Researcher: The target is UPF0102 protein MFFC18_22290, from Planctomycetota.

Target sequence: MPLGRRGERAAERFLLKQGYWIVERSFGEKVGEIDLIVSDGWTVVFVEVKTRTSDVAGDPAEAVDLKKQRHITQTARLFATKNRLENTSLRFDVVGILWPDLSRPPHIYHYVDAFEATGDFQMF

Starting minibinder: SLLDETIELVKKNFAKMVERHTAAIEALKKQGEAGKAEVEHVKGLIDRFAKYFERSLADAYELFGDDE

Modelled complex:
């Protein structure tokens, strides 16, 4: 199993243990992709999963750059429209998975509300 | 077990979601005609979240089966 898929599965288990349920996996089209979509029933949370095998000082979970924030935001709005979730509380999180040794459990870092929806235009 | 604890927590959060949205529906009904469209929207949200919840419960048994 590729490291990225192992990381996503670890994030799913972690989020379930926190009381979220899985809404969708690997949602996306050409505009962008979202690794995980979860909910606690009131907030729909769009999750970027970042998996790595080395611990670089000051970098346990990397910030999502502004371009990627815009793509994730655009993709999230498409998801919300498609699933009739308009006016539902939306949130963007990052889950960092540090997995230096695959024979051991990973270290998991959850960054709640890691960025705000970017103010991009939606030309409909 | 870890699986049982996880399922119990997710079920508890789902029940809280239903309570919150049911209370919102009752408040919207007090607005009369002005609230009708939003009542139907909130009912739809409950139905869609219930579908996500049921799928996630089924998946949880698979995700934790290798650990237990």
């Amino acid at each position: 199993m590729p490291l990225g898929r192992r990381g996503e599965r670890a994030a799913e288990r972690f989020l379930l243990k926190q009381g979220y349920w899985i809404v969708e996996r690997s949602f996306g089209e050409k505009v962008g992709e979202i690794d995980l979509i979860v909910s606690d029933g009131w907030t729909v949370v769009f999750v970027e999963v970042k998996t790595r095998t080395s611990d670089v000082a000051g970098d346990p979970a990397e910030a999502v750059d502004l371009k990627k924030q815009r793509h994730i935001t655009q993709t999230a709005r498409l998801f919300a429209t498609k699933n009739r979730l308009e006016n539902t509380s939306l949130r963007f999180d990052v889950v960092g998975i540090l997995w230096p040794d695959l024979s051991r459990p990973p270290h998991i870092y959850h960054y709640v509300d890691a960025f705000e929806a970017t103010g991009d235009f939606q030309m409909f | 077990s870890l699986l049982d604890e996880t399922i119990e927590l997710v079920k508890k959060n789902f029940a809280k979601m239903v309570e919150r949205h049911t209370a919102a529906i009752e408040a919207l009904k007090k607005q009369g005609e002005a609230g009708k469209a939003e009542v139907e929207h909130v009912k739809g949200l409950i139905d869609r979240f219930a579908k996500y919840f049921e799928r996630s419960l089924a998946d949880a048994y698979e995700l934790f089966g290798d650990d237990e």

Modeller: All structures and binding effects here are predictions from modelled interfaces, not measurements.

Researcher: What does Phe14Lys do, in the binder's first helix?

Modeller: It is computed to be unfavorable. Phe14 rests against the target's Trp21, whereas lysine finds no lasting partner, and nearby contacts rearrange. A flexible, charged chain is probably a poor substitute for a ring against tryptophan.

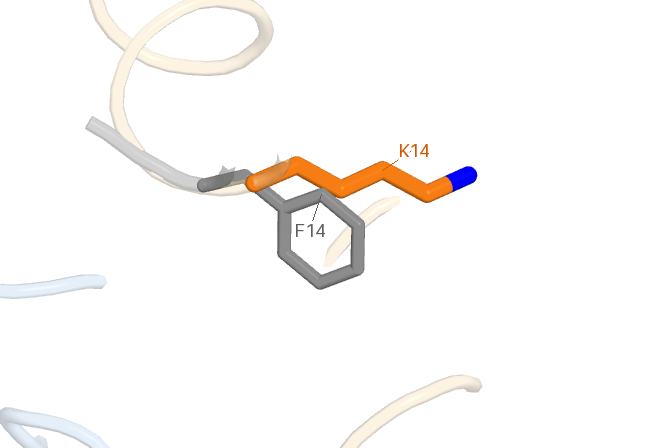
Phe14Lys, with the parent laid onto the new pose and no target residue near enough to draw; close-ups show old side chains in gray, new ones in orange and target residues in blue. Only one of the repeated predictions is pictured each time, with dashes for its possible hydrogen bonds; only those that persist from model to model count as bonds in the text.

Researcher: And Asp59Glu with Leu63Ala, in the second helix?

Modeller: The pair is computed to be strongly unfavorable. In the parent, Asp59 forms a salt bridge with target Arg25, and Leu63 lies against target Arg13. The variant has no reliable pose, so I can't say whether the longer acid or the lost leucine matters more.

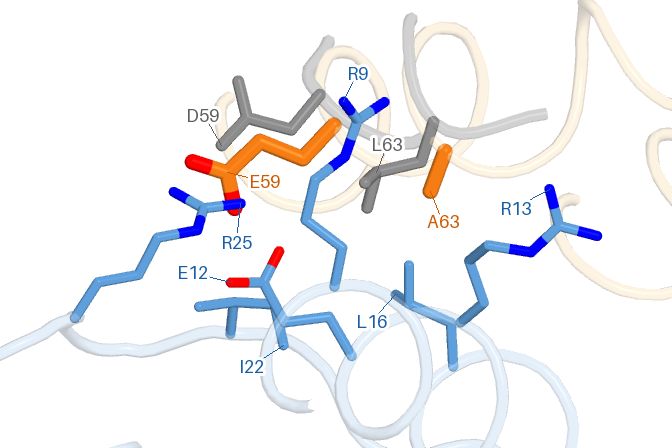
Asp59Glu and Leu63Ala laid onto the parent's pose, near target Arg13 and Arg25.

Researcher: What about Tyr52Val?

Modeller: The computed effect is unfavorable. Tyr52 touches target Val23 and hydrogen-bonds to target Asn83. Valine keeps the nonpolar contact but has neither the reach nor the hydroxyl for that bond. The binder's Arg48 also loses its bond to the backbone of target Arg84.

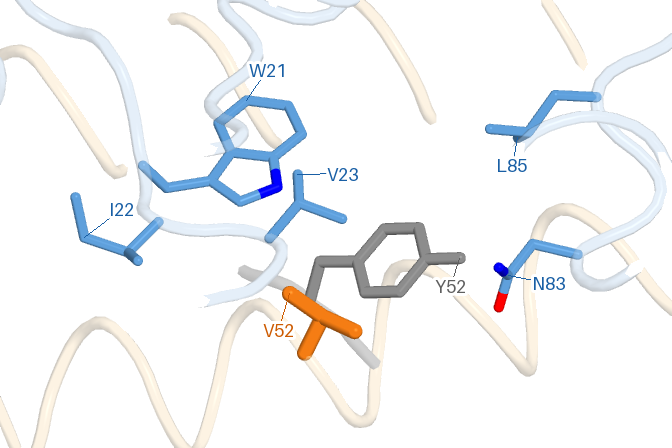
Tyr52Val beside target Val23 and Asn83.

Researcher: Back in the first helix, Thr6Val?

Modeller: This is computed to be favorable and becomes the parent. Both residues meet target Leu16 and Lys17, but valine replaces a hydroxyl with a methyl, which likely suits those carbon-rich side chains. The binder's Val10, Asn13 and Met17 also gain contacts with target Trp21, although its Tyr52 loses the bond to target Asn83.

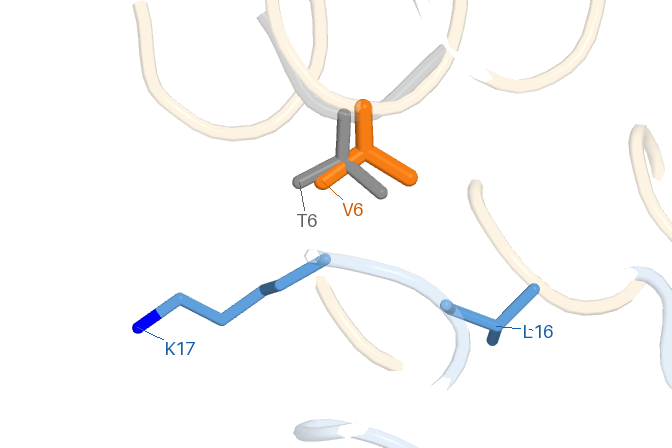
Thr6Val beside target Leu16 and Lys17.

Researcher: How do Leu2Phe and Phe49Leu fare together?

Modeller: They are computed to be highly unfavorable. Binder position 2 touches target Lys17 either way. In the second helix, Phe49 nestles among target Trp21, Gly41, Val44 and Leu85, while leucine only grazes Trp21 and Leu85. An underfilled hydrophobic patch is plausible, but this round doesn't separate the changes.

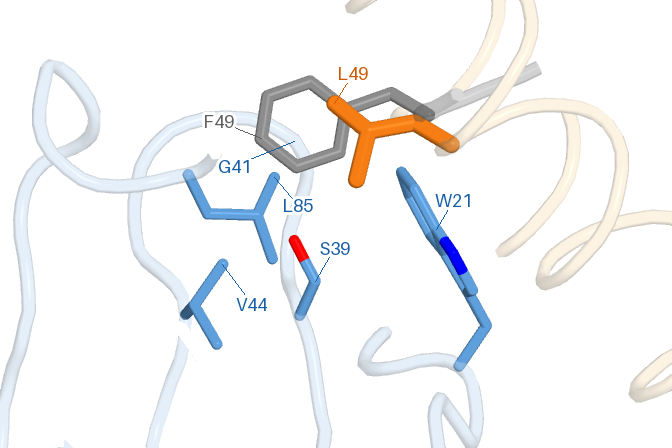
Phe49Leu among target Trp21, Gly41, Val44 and Leu85.

Researcher: Next, Leu9Ala with Asp67Pro?

Modeller: The combination is computed to be favorable, and both changes carry forward. Leucine and alanine alike only brush target Lys17, Gln18 and Gly19. In the binder's tail, proline gives up Asp67's salt bridge with target Arg13. These contacts don't explain the gain.

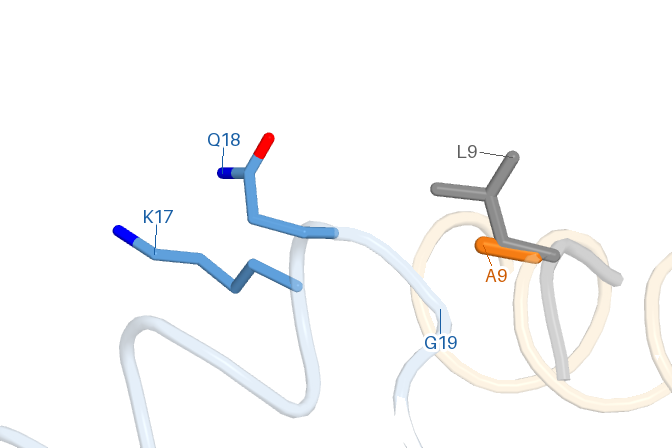
Leu9Ala beside target Lys17, Gln18 and Gly19.

Researcher: What happens with Ala60Tyr, in the second helix?

Modeller: It is computed to be very unfavorable. Alanine hardly reaches target Leu16; tyrosine presses against it and hydrogen-bonds to the backbone of target Tyr20. But the binder's Val6 loses target Leu16, and its Val10 loses target Gly19 and a backbone bond to Trp21. The ring may be displacing the first helix.

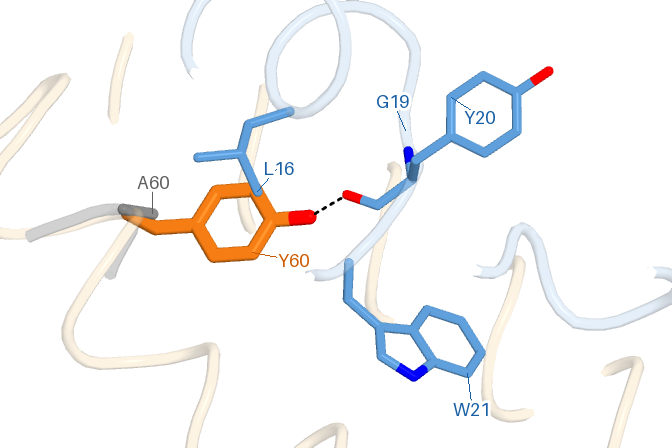
Ala60Tyr near target Leu16 and Tyr20.

Researcher: And two tryptophans, Leu2Trp and Tyr52Trp?

Modeller: Together they are computed to be unfavorable. Trp2 reaches target Arg13 and Lys17, where leucine only skimmed Lys17. Trp52 keeps target Val23 and adds Phe79 and Asn83. Yet the binder's Val10 and Asn13 lose contacts with target Trp21, so the added bulk may shift the fit. Neither change can be singled out.

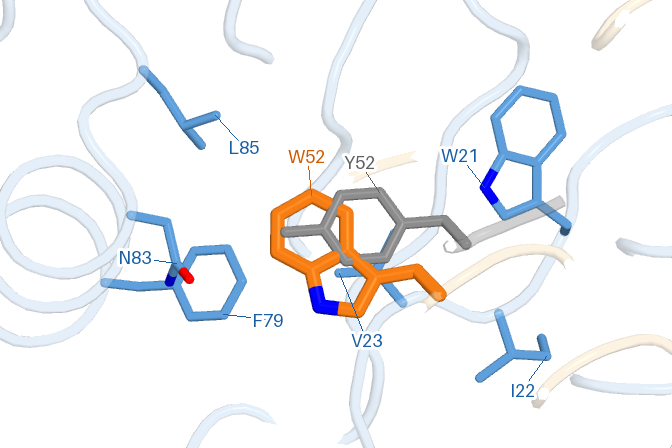
Tyr52Trp near target Val23, Phe79 and Asn83.

Researcher: What about Phe49Leu paired with Phe64Gln?

Modeller: That is computed to be severely unfavorable. The parent's Phe49 fills the patch by target Trp21, and its Phe64 covers target Arg13, Leu16 and Lys17. Without both rings, no dependable pose emerges. Lost hydrophobic packing is the likely cause, though each change's share is unknown.

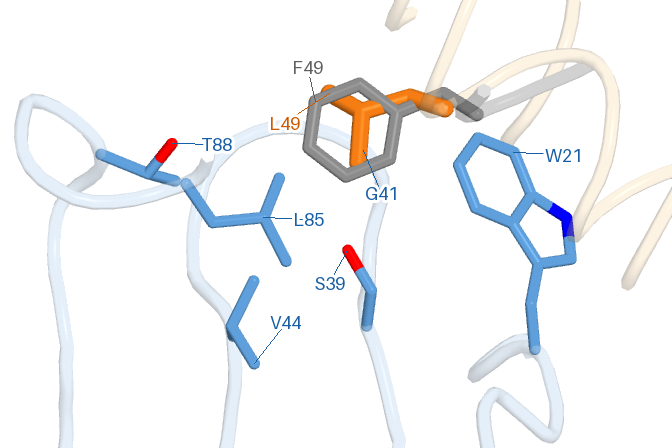
Phe49Leu near target Trp21, Val44 and Leu85.

Researcher: Suppose the tail is restored with Pro67Asp?

Modeller: The effect is computed to be about neutral, so proline stays. Neither residue holds a steady target contact here. That suggests Leu9Ala supplied the earlier gain.

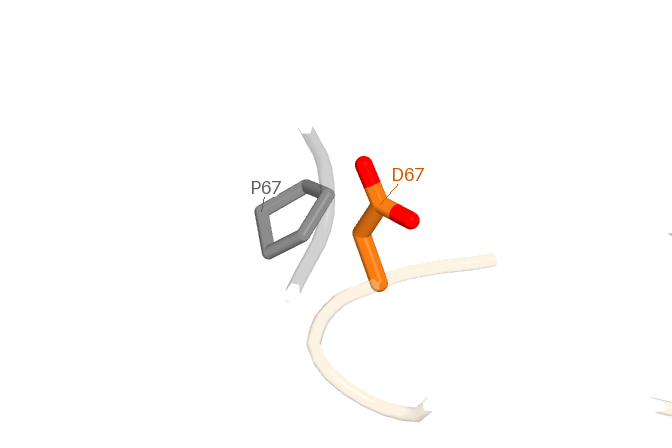
Pro67Asp, with no target residue close enough to draw.

Researcher: Phe53Ile, in the second helix?

Modeller: It is computed to be markedly unfavorable. Isoleucine still touches target Trp21, as phenylalanine does, but the binder's Val10 loses its backbone bond to that tryptophan and its Asn13 slips off it. The flat ring probably supports this cluster in a way a branched chain cannot.

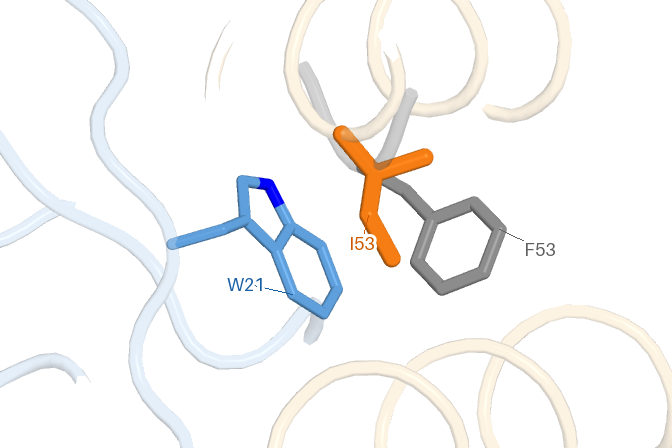
Phe53Ile beside target Trp21.

Researcher: What does Leu63Gly do?

Modeller: A strongly unfavorable effect is computed. Leu63 lies against target Arg9 and Arg13, and its backbone hydrogen-bonds to Arg13. Glycine keeps only that bond. The leucine's contact with the arginines' carbon stems probably matters, and glycine may also loosen the helix.

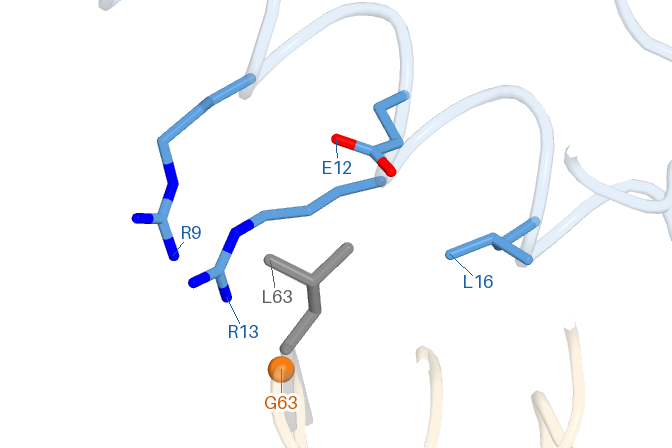
Leu63Gly near target Arg9 and Arg13.

Researcher: And Leu45Lys, earlier in that helix?

Modeller: It is computed to be favorable, giving a new parent. Leucine leans on target Leu85 and Thr88, whereas lysine hydrogen-bonds to Thr88 and the backbone of Asn87. The binder's Glu38 also gains a bond to target Asn87. This largely polar loop seems to suit a long hydrogen-bond donor.

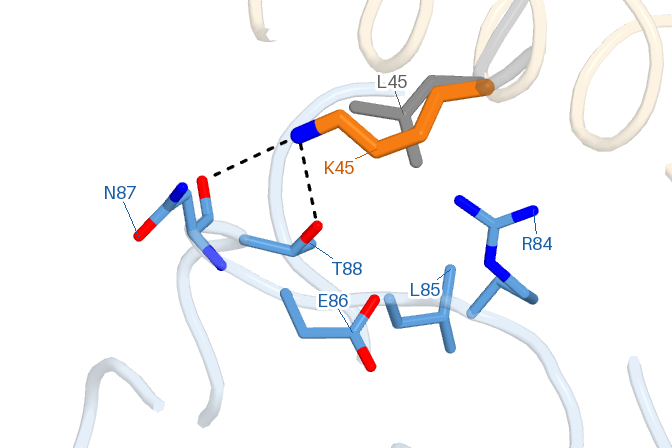
Leu45Lys beside target Leu85, Asn87 and Thr88.

Researcher: How about Asn13Ile, in the first helix?

Modeller: That change is computed to be unfavorable. Both residues touch target Trp21 and Asp40, but only asparagine hydrogen-bonds to the backbone of target Gly19. Isoleucine cannot supply that bond, which probably helps position the helix; the binder's Val10 loses touch with Gly19 too.

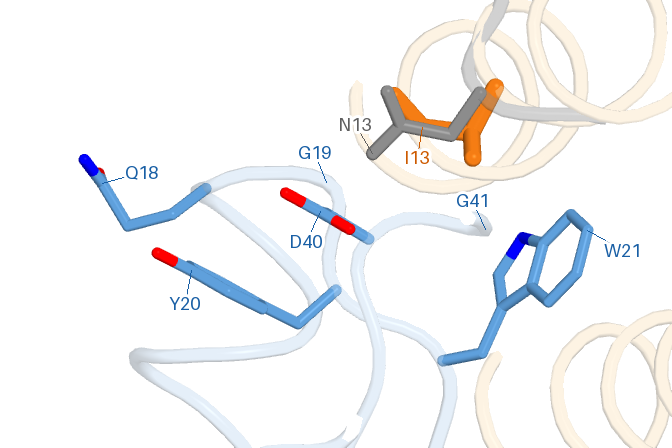
Asn13Ile near target Gly19, Trp21 and Asp40.

Researcher: What does Ala60Tyr do on this parent?

Modeller: Again it is computed to be very unfavorable. Tyrosine gains the same contacts with target Leu16 and Tyr20, while the binder's Val6 loses Leu16 and its Val10 and Asn13 lose contacts with target Trp21.

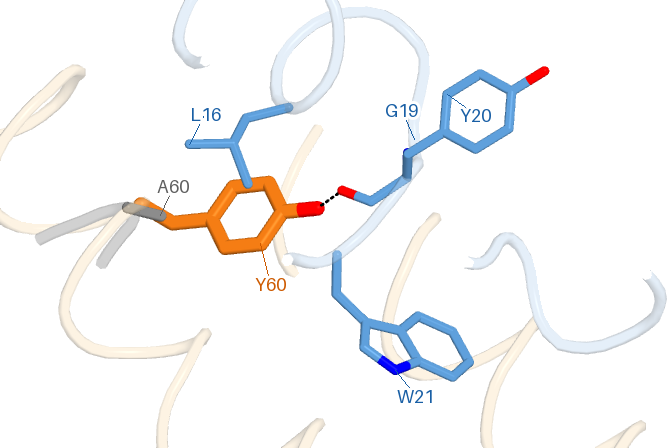
Ala60Tyr beside target Leu16 and Tyr20.

Researcher: And Ala60Leu?

Modeller: Leucine is also computed to be strongly unfavorable. It meets target Leu16 more fully than alanine, but the binder's Val10 and Asn13 again lose contacts with target Trp21. Since aromatic and aliphatic replacements behave alike, size is the likely problem.

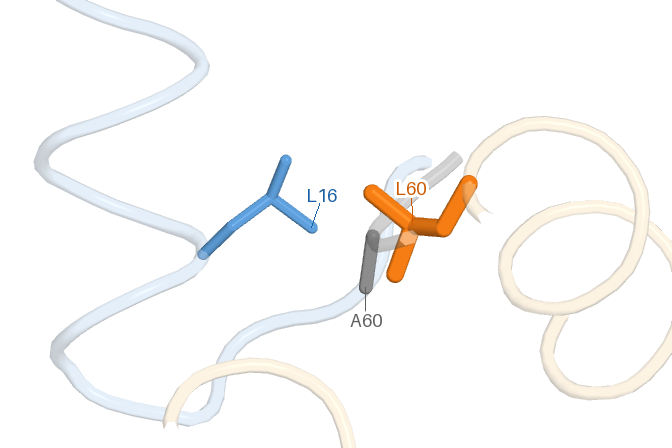
Ala60Leu beside target Leu16.

Researcher: Which design is best overall?

Modeller: The one carrying Thr6Val, Leu9Ala, Leu45Lys and Asp67Pro. It is computed to be far more favorable than the start, with a confidently predicted interface.

Its sequence: SLLDEVIEAVKKNFAKMVERHTAAIEALKKQGEAGKAEVEHVKGKIDRFAKYFERSLADAYELFGDPE

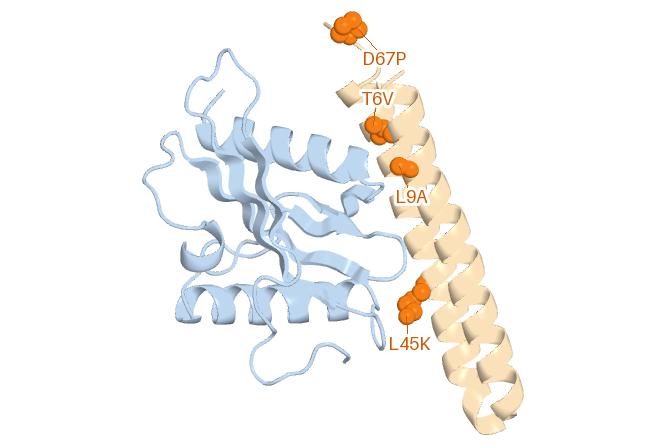
The final complex, with the target in pale blue, the binder in pale orange and side chains that differ from the start as orange spheres.

Researcher: So what does this target want from a binder?

Modeller: The predictions favor a hydrophobic cluster around target Trp21, with aromatic rings at binder positions 14, 53 and probably 49, joined by Val10 and Met17. Along the target's helix, they favor nonpolar Val6 and Leu63, with Phe64 alongside, though its role is not isolated.

Around that core, they favor hydrogen-bonding side chains: binder Asn13 for the backbone of target Gly19, and binder Lys45 for the loop at target Asn87 and Thr88. Binder position 52 does better with tyrosine than valine, and binder Asp59 pairs with target Arg25, although its separate contribution is unknown.

Small residues are favored at binder position 60 and apparently at 9, while 67 accepts proline or aspartate. The predictions argue against removing the core rings, stripping the side chain from binder position 63, or adding bulk that wins local contacts while disturbing those around target Trp21.